# Minibinder design against an ArnR1-like winged helix-turn-helix domain

The target is an ArnR1-like winged helix-turn-helix domain-containing protein from a Candidatus Woesearchaeota archaeon.

Target sequence: MKEAFKATILEFLLKKNCIGGAHTPLDRVKSCIELHSKQDKKEFEQALDELVKENWVISASKRTGKGTDTHLSLNPRTLNQISEYLRTH

Starting binder: SSSEYDGILNVVELKVERYYEENGGKASKKEIIKFGRKVLDKILKNLGIDSPELKEEVIKMVKKFAKENQ

Here is the predicted structure of the unmutated complex.
């Protein structure tokens, strides 16, 4: 289940060409995945944390008038690992 | 760097394969090449990379895929 969320996050970012300086809001990623249960939300957060820890996903905080928004992009230095992962998941 | 360039090539290949699959395996050679060029141009622009050698290598791979899937 967590592996499915890792693949889904990576596929979304790849489809949108969010690589390096090209970011997309985390809230947009969450809305497209439709996380319905507490367990799904927990597994999504674990999947995202692993992707950031592995340096596959760059997580950046941007300030807005209503607080801080998180934005995500793929790390261009790990595209080989990302592509290999997506081919097997 | 060489590993970043390999990563770009592999990502373009993956996206072109997915494009072909999403079109039910019916995209023409011309459509496949057009898509691959568009994807590559966006990635290189996002990364600030200007490498004719990388472009040539990636487009060669895309053309090979298009030929093999006709």
């Amino acid at each position: 289940m967590k592996e499915a969320f890792k693949a889904t996050i990576l596929e979304f970012l790849l489809k949108k060409n969010c690589i390096g300086g090209a970011h997309t809001p985390l809230d947009r990623v969450k809305s497209c995945i439709e996380l319905h249960s507490k367990q799904d939300k927990k597994e999504f957060e674990q999947a995202l944390d692993e992707l950031v820890k592995e340096n596959w996903v760059i997580s950046a905080s941007k300030r807005t008038g209503k607080g801080t928004d998180t934005h995500l992009s793929l790390n261009p230095r790990t595209l080989n690992q990302i592509s290999e992962y997506l081919r097997t998941h | 760097s060489s590993s970043e360039y390999d990563g770009i090539l592999n990502v373009v290949e993956l996206k072109v394969e997915r494009y072909y699959e999403e079109n039910g395996g019916k995209a023409s050679k011309k459509e496949i090449i057009k898509f691959g060029r568009k994807v590559l141009d966006k990635i290189l622009k996002n990364l600030g990379i200007d490498s004719p050698e990388l472009k040539e290598e990636v487009i060669k791979m895309v053309k090979k895929f298009a030929k093999e899937n006709q």

All structures and effects on binding here are a model's predictions, not measurements.

## V11W

In a word, the prediction for V11W is worse, and by a wide margin. Val11, in the binder's first helix, rests against target Leu14 and Leu79. Tryptophan keeps both and reaches target Leu74, but binder Asn46 loses its hydrogen bond to the backbone of target Asn17. The large ring may disturb the fit of its neighbors.

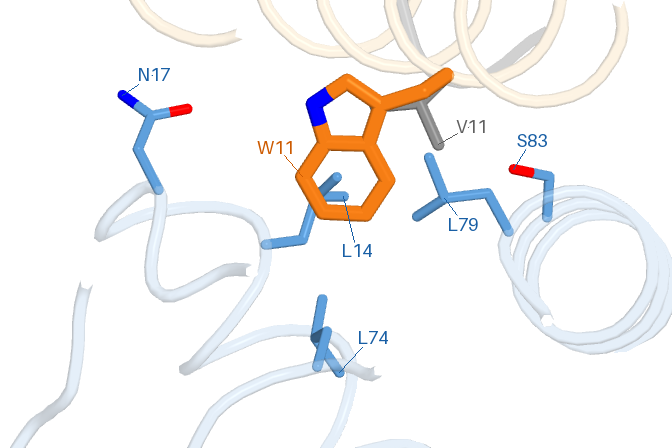
V11W with target Leu14, Asn17, Leu74, Leu79 and Ser83; close-ups show the old side chain in gray, the new one in orange and target residues in blue. In every panel, a dashed line is a polar contact in that particular model; the discussion ignores those that don't recur across predictions.

## E4Q

Against the template (the best design so far, still the starting one), E4Q is computed to be flat for binding. Glu4, near the start of helix 1, lies against target Pro76, which glutamine only grazes. Neither the charge nor this contact seems to matter much.

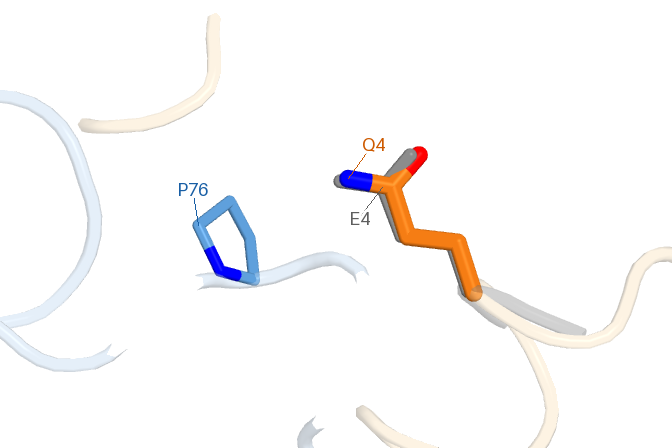
E4Q beside target Pro76.

## L14F and I43T

The predicted verdict on L14F with I43T is strongly detrimental. Binder Leu14, in helix 1, nestles against target Ser83, Leu86 and Arg87; phenylalanine trades Ser83 for target Leu14. In helix 2, Ile43 covers target Ile19, whereas the smaller, polar threonine only brushes it and Asn17. Either change could spoil a hydrophobic fit.

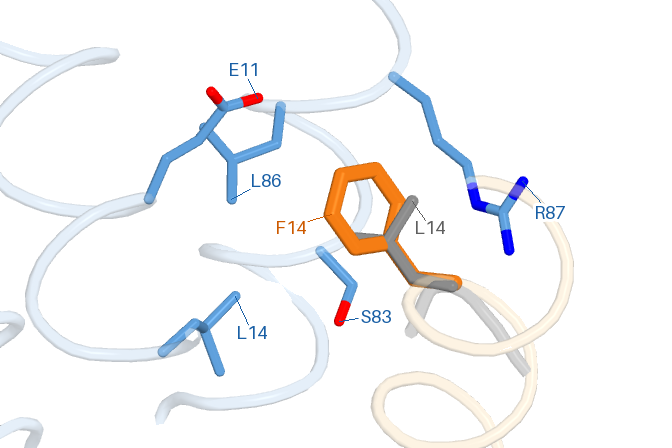
L14F among target Glu11, Leu14, Ser83, Leu86 and Arg87.

## I8T and I43D

The forecast for I8T with I43D comes down to one word: worse. Binder position 8, in helix 1, hardly reaches target Leu79 with either side chain. Aspartate at 43 gives up the packing on target Ile19 and puts a charge near that nonpolar residue, making it the likelier cause, though it is not tested alone. New contacts from binder Glu22 to target Lys15 and binder Lys42 to target Asn17 do not compensate.

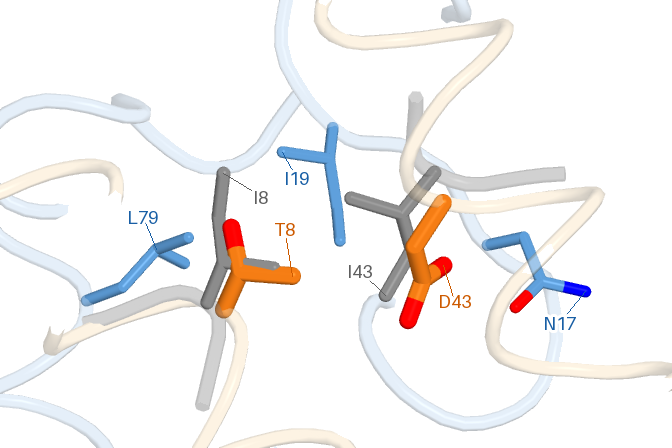
I43D and I8T with target Asn17, Ile19 and Leu79.

## L14Q and K15V

Compared with the template, L14Q with K15V computes as strongly negative for binding. Glutamine hydrogen-bonds to target Ser83 but abandons Leu86 and Arg87. Binder Lys15, next along helix 1, lies on target Leu14 and hydrogen-bonds to its backbone and to target Asn17; valine retains only a faint touch on Leu14. Binder Arg18 also loses its hydrogen bond to the target Leu86 backbone. The new polar bonds appear to be poor payment for the lost packing.

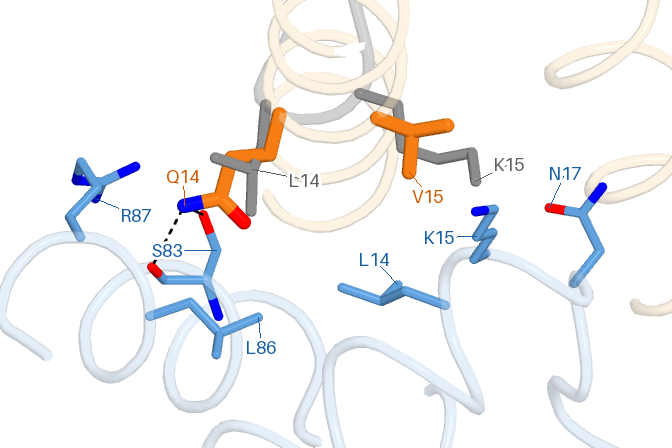
L14Q and K15V with target Leu14, Lys15, Asn17, Ser83, Leu86 and Arg87.

## N46F

The model judges N46F detrimental. Binder Asn46, in helix 2, touches target Ala22 and hydrogen-bonds to the backbone of target Asn17. Phenylalanine keeps only the Ala22 contact, which suggests that this target loop prefers a polar partner here.

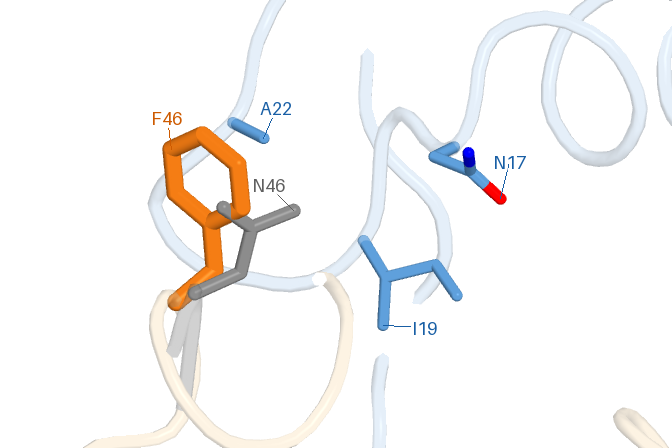
N46F with target Asn17, Ile19 and Ala22.

## V11Y

Summed up, V11Y is predicted to be worse. Tyrosine keeps valine's contacts with target Leu14 and Leu79, adds Ile19 and hydrogen-bonds to Asn17. Binder Asn46 shifts its hydrogen bond from the backbone of target Asn17 to that of Ile19, and binder Glu4 leaves target Pro76. As with tryptophan, the bulk seems to cost more than the added contacts repay.

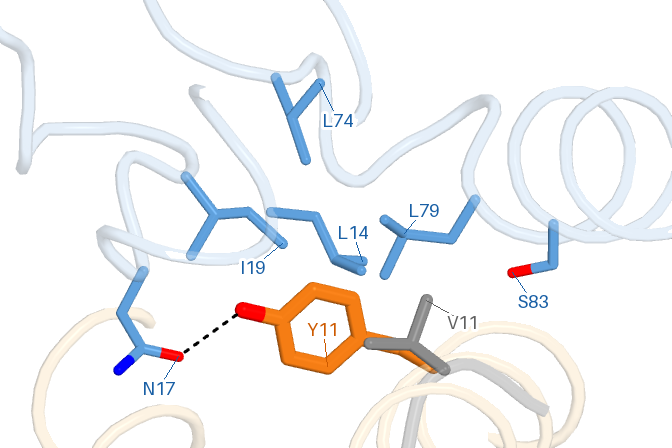
V11Y among target Leu14, Asn17, Ile19, Leu74, Leu79 and Ser83.

## I43P

Relative to the template, the computed effect of I43P on binding is negative. Proline still meets target Ile19 and binder Lys42 gains target Asn17, but binder Leu14 slips off target Ser83. Proline lacks a backbone amide hydrogen and may distort helix 2.

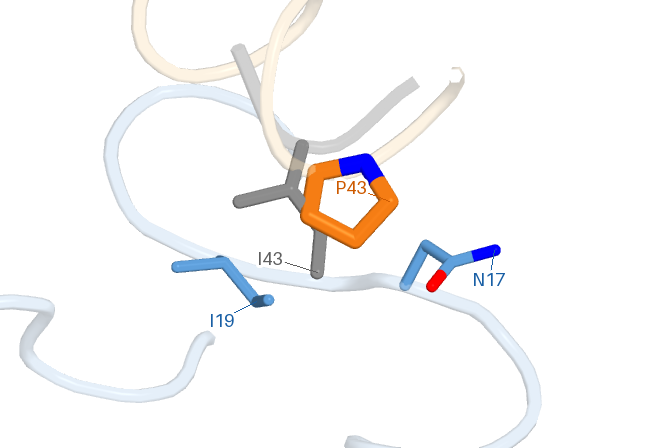
I43P beside target Asn17 and Ile19.

## E4R and L14F

For E4R with L14F, the modelled verdict is highly detrimental. Arginine keeps the contact with target Pro76 but brings a positive charge close to target Arg77. Phenylalanine again exchanges target Ser83 for target Leu14, and binder Arg18 loses its bond to the Leu86 backbone. Both L14F variants fare poorly, casting suspicion on the ring without isolating it.

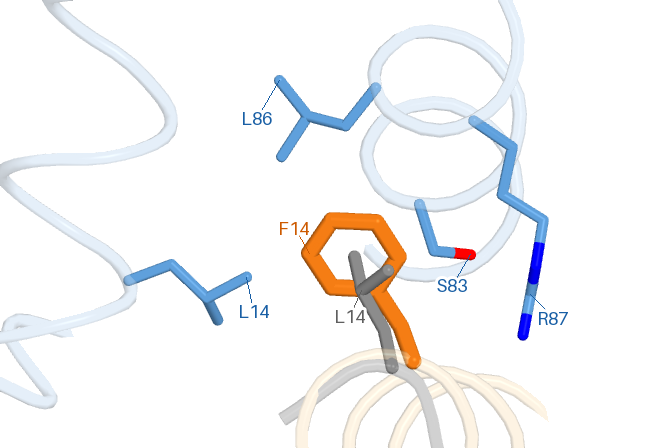
L14F with target Leu14, Ser83, Leu86 and Arg87.

## V11T

One word covers the prediction for V11T: neutral. Threonine, about the size of valine, replaces the packing on target Leu14 and Leu79 with a hydrogen bond to target Ser83. Binder Leu14 picks up target Leu14, while binder Glu4 leaves Pro76. Size may matter more than polarity at position 11.

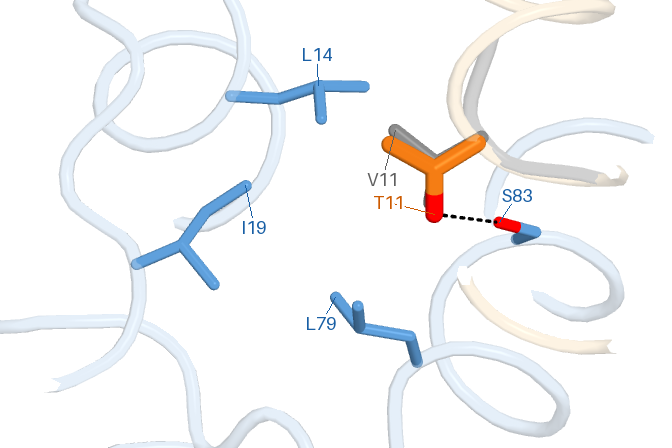
V11T with target Leu14, Ile19, Leu79 and Ser83.

## E13M and L14R

Set against the template, E13M with L14R is computed to be sharply negative for binding. Binder Glu13, in helix 1, forms a salt bridge with target Arg87, while methionine finds no lasting partner. Arginine at 14 pairs with target Glu11 and keeps Leu86, but leaves Ser83 and Arg87. Binder Glu17 also loses its salt bridge to Arg87, and binder Arg18 its bond to the Leu86 backbone. Losing the hold around Arg87 probably outweighs the new ion pair.

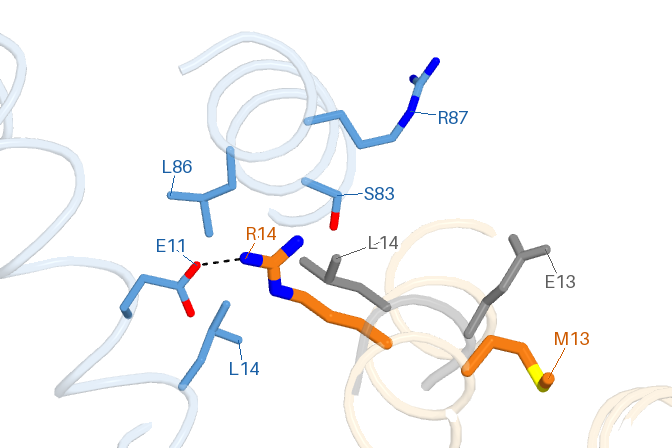
L14R and E13M with target Glu11, Leu14, Ser83, Leu86 and Arg87.

## V11A

The predicted verdict on V11A is beneficial, and it becomes the template. Alanine keeps target Leu79 and releases target Leu14, which binder Leu14 now contacts. Target Lys15 gains a backbone hydrogen bond from binder Lys15 and a salt bridge with binder Glu22. Each of these gains also appears in less successful variants, so the explanation may instead be that a small, helix-favoring residue lets helix 1 settle more comfortably.

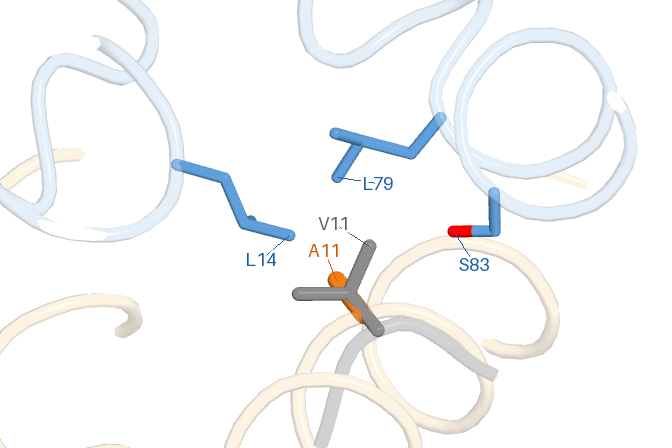
V11A with target Leu14, Leu79 and Ser83.

## L47Y

In short, L47Y is predicted to be much worse. In the new template, binder Leu47 in helix 2 rests on target Pro76. Tyrosine keeps that contact and adds target Ile19. The contacts do not explain the drop, though the ring may be too large for the space between these loop residues.

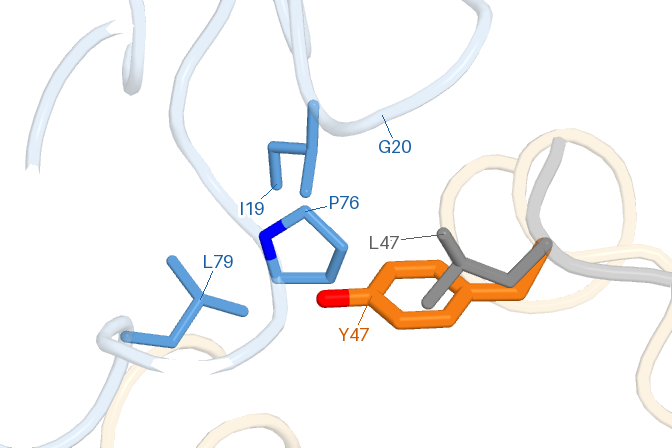
L47Y with target Ile19, Gly20, Pro76 and Leu79.

## E4V

Computed against the template, E4V leaves binding essentially flat. Binder Glu4 has no persistent contact in this background, and valine gains one with target Arg77. Extra packing at this end of the helix appears to add little.

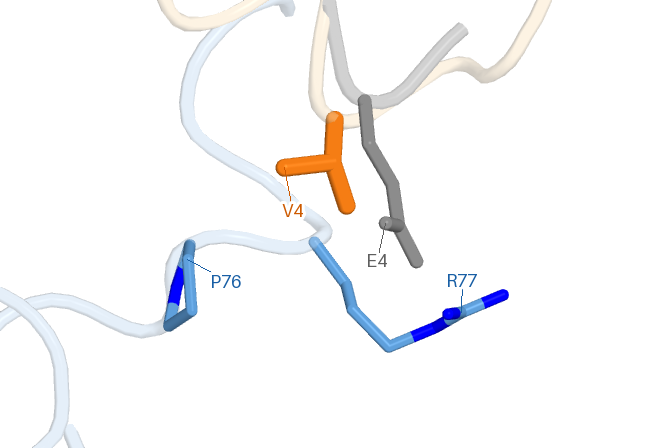
E4V beside target Pro76 and Arg77.

## K15L and L47T

The model finds K15L with L47T beneficial, and both mutations join V11A in the template. Leucine gives up lysine's hydrogen bonds to target Leu14, Lys15 and Asn17, and lies against target Leu14 and Lys15 instead. It may suit their nonpolar carbons while removing a positive charge near the target lysine. Threonine preserves the contact with target Pro76 using a smaller side chain.

Binder Asn46 gains a backbone-to-backbone hydrogen bond with target Gly21, although binder Glu22 now sits near the like charge of target Glu11. Neither mutation is tested alone, so the credit belongs to the pair.

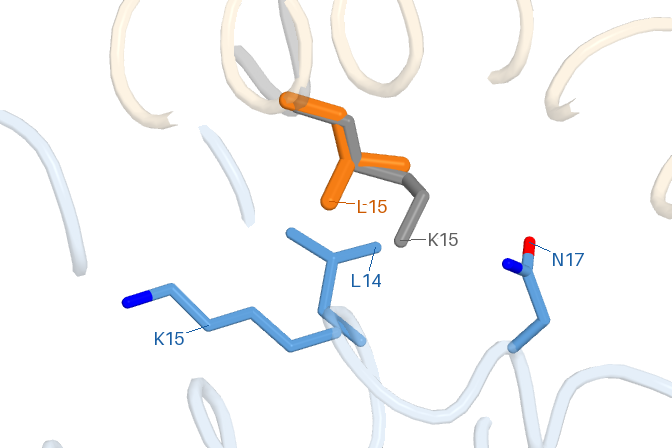
K15L with target Leu14, Lys15 and Asn17.

## S3E

The one-word prediction for S3E is neutral, so the template keeps Ser3. This residue at the start of helix 1 only skims target Arg77 and Asn80. Glutamate also skims target Gln81 but forms no salt bridge with Arg77, which may be why little changes.

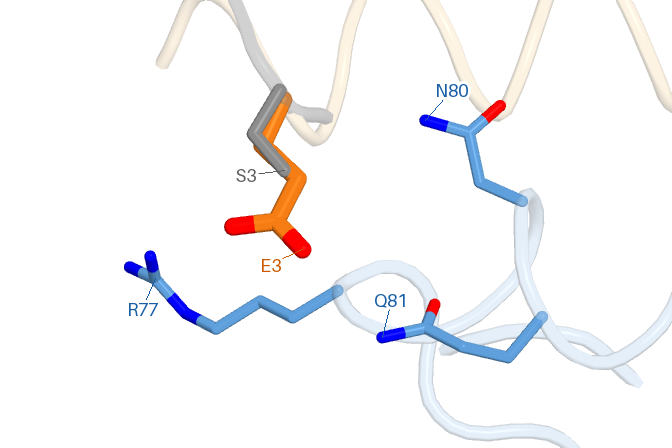
S3E near target Arg77, Asn80 and Gln81.

## E4V and E13K

Next to the template, E4V with E13K computes as flat for binding, and neither is kept. Binder Glu4 touches target Pro76 in this template, and valine adds Arg77. Lysine at 13 loses the salt bridge to target Arg87 and makes only slight contact with it. That bridge looks dispensable, perhaps because binder Glu17 can also pair with Arg87.

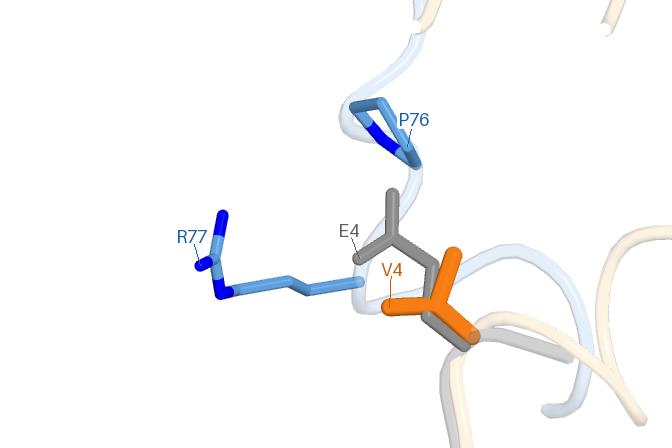
E4V with target Pro76 and Arg77.

## Final design

The best design carries V11A, K15L and L47T. It is predicted to bind far better than the start, and the model is confident in its interface.

Final binder: SSSEYDGILNAVELLVERYYEENGGKASKKEIIKFGRKVLDKILKNTGIDSPELKEEVIKMVKKFAKENQ

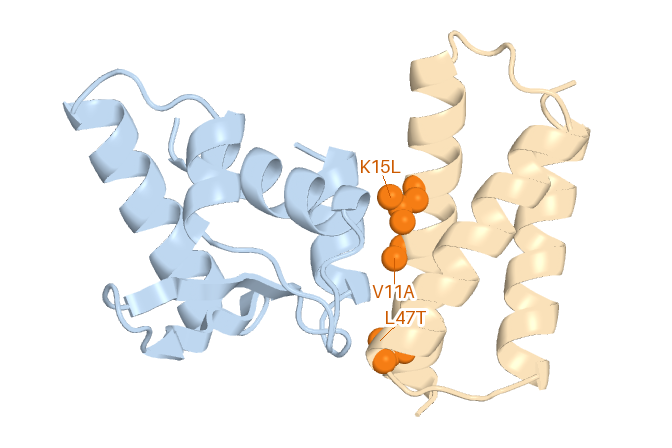
The final complex, with the target in pale blue, the binder in pale orange and the side chains that differ from the start as orange spheres.

## What the target wants

On binder helix 1, the predictions favor a small residue at 11, with alanine the best tried, facing target Leu79. They favor leucine at 14, against target Leu14, Ser83, Leu86 and Arg87; every replacement fares much worse, though always alongside another mutation. Leucine at 15, together with threonine at 47, is preferred to the original pair.

Polar contacts in the final model flank this core: binder Asn10 with target Asn80, binder Glu13 and Glu17 with target Arg87, binder Arg18 with target Glu11 and the Leu86 backbone, and binder Glu22 with target Lys15. Of these binder residues only Glu13 is varied, and it appears replaceable.

On helix 2, the predictions favor isoleucine at 43 over target Ile19, asparagine at 46 beside target Gly21 and Ala22, and a modest side chain at 47 on target Pro76. Positions 3 and 4 appear to offer little gain.

The models argue against aromatic rings at 11, 46 and 47 and proline at 43. Less certainly, they disfavor aromatic or polar residues at 14 and small polar ones at 43. Overall, they favor side chains that fit compactly over larger ones that simply reach more of the target.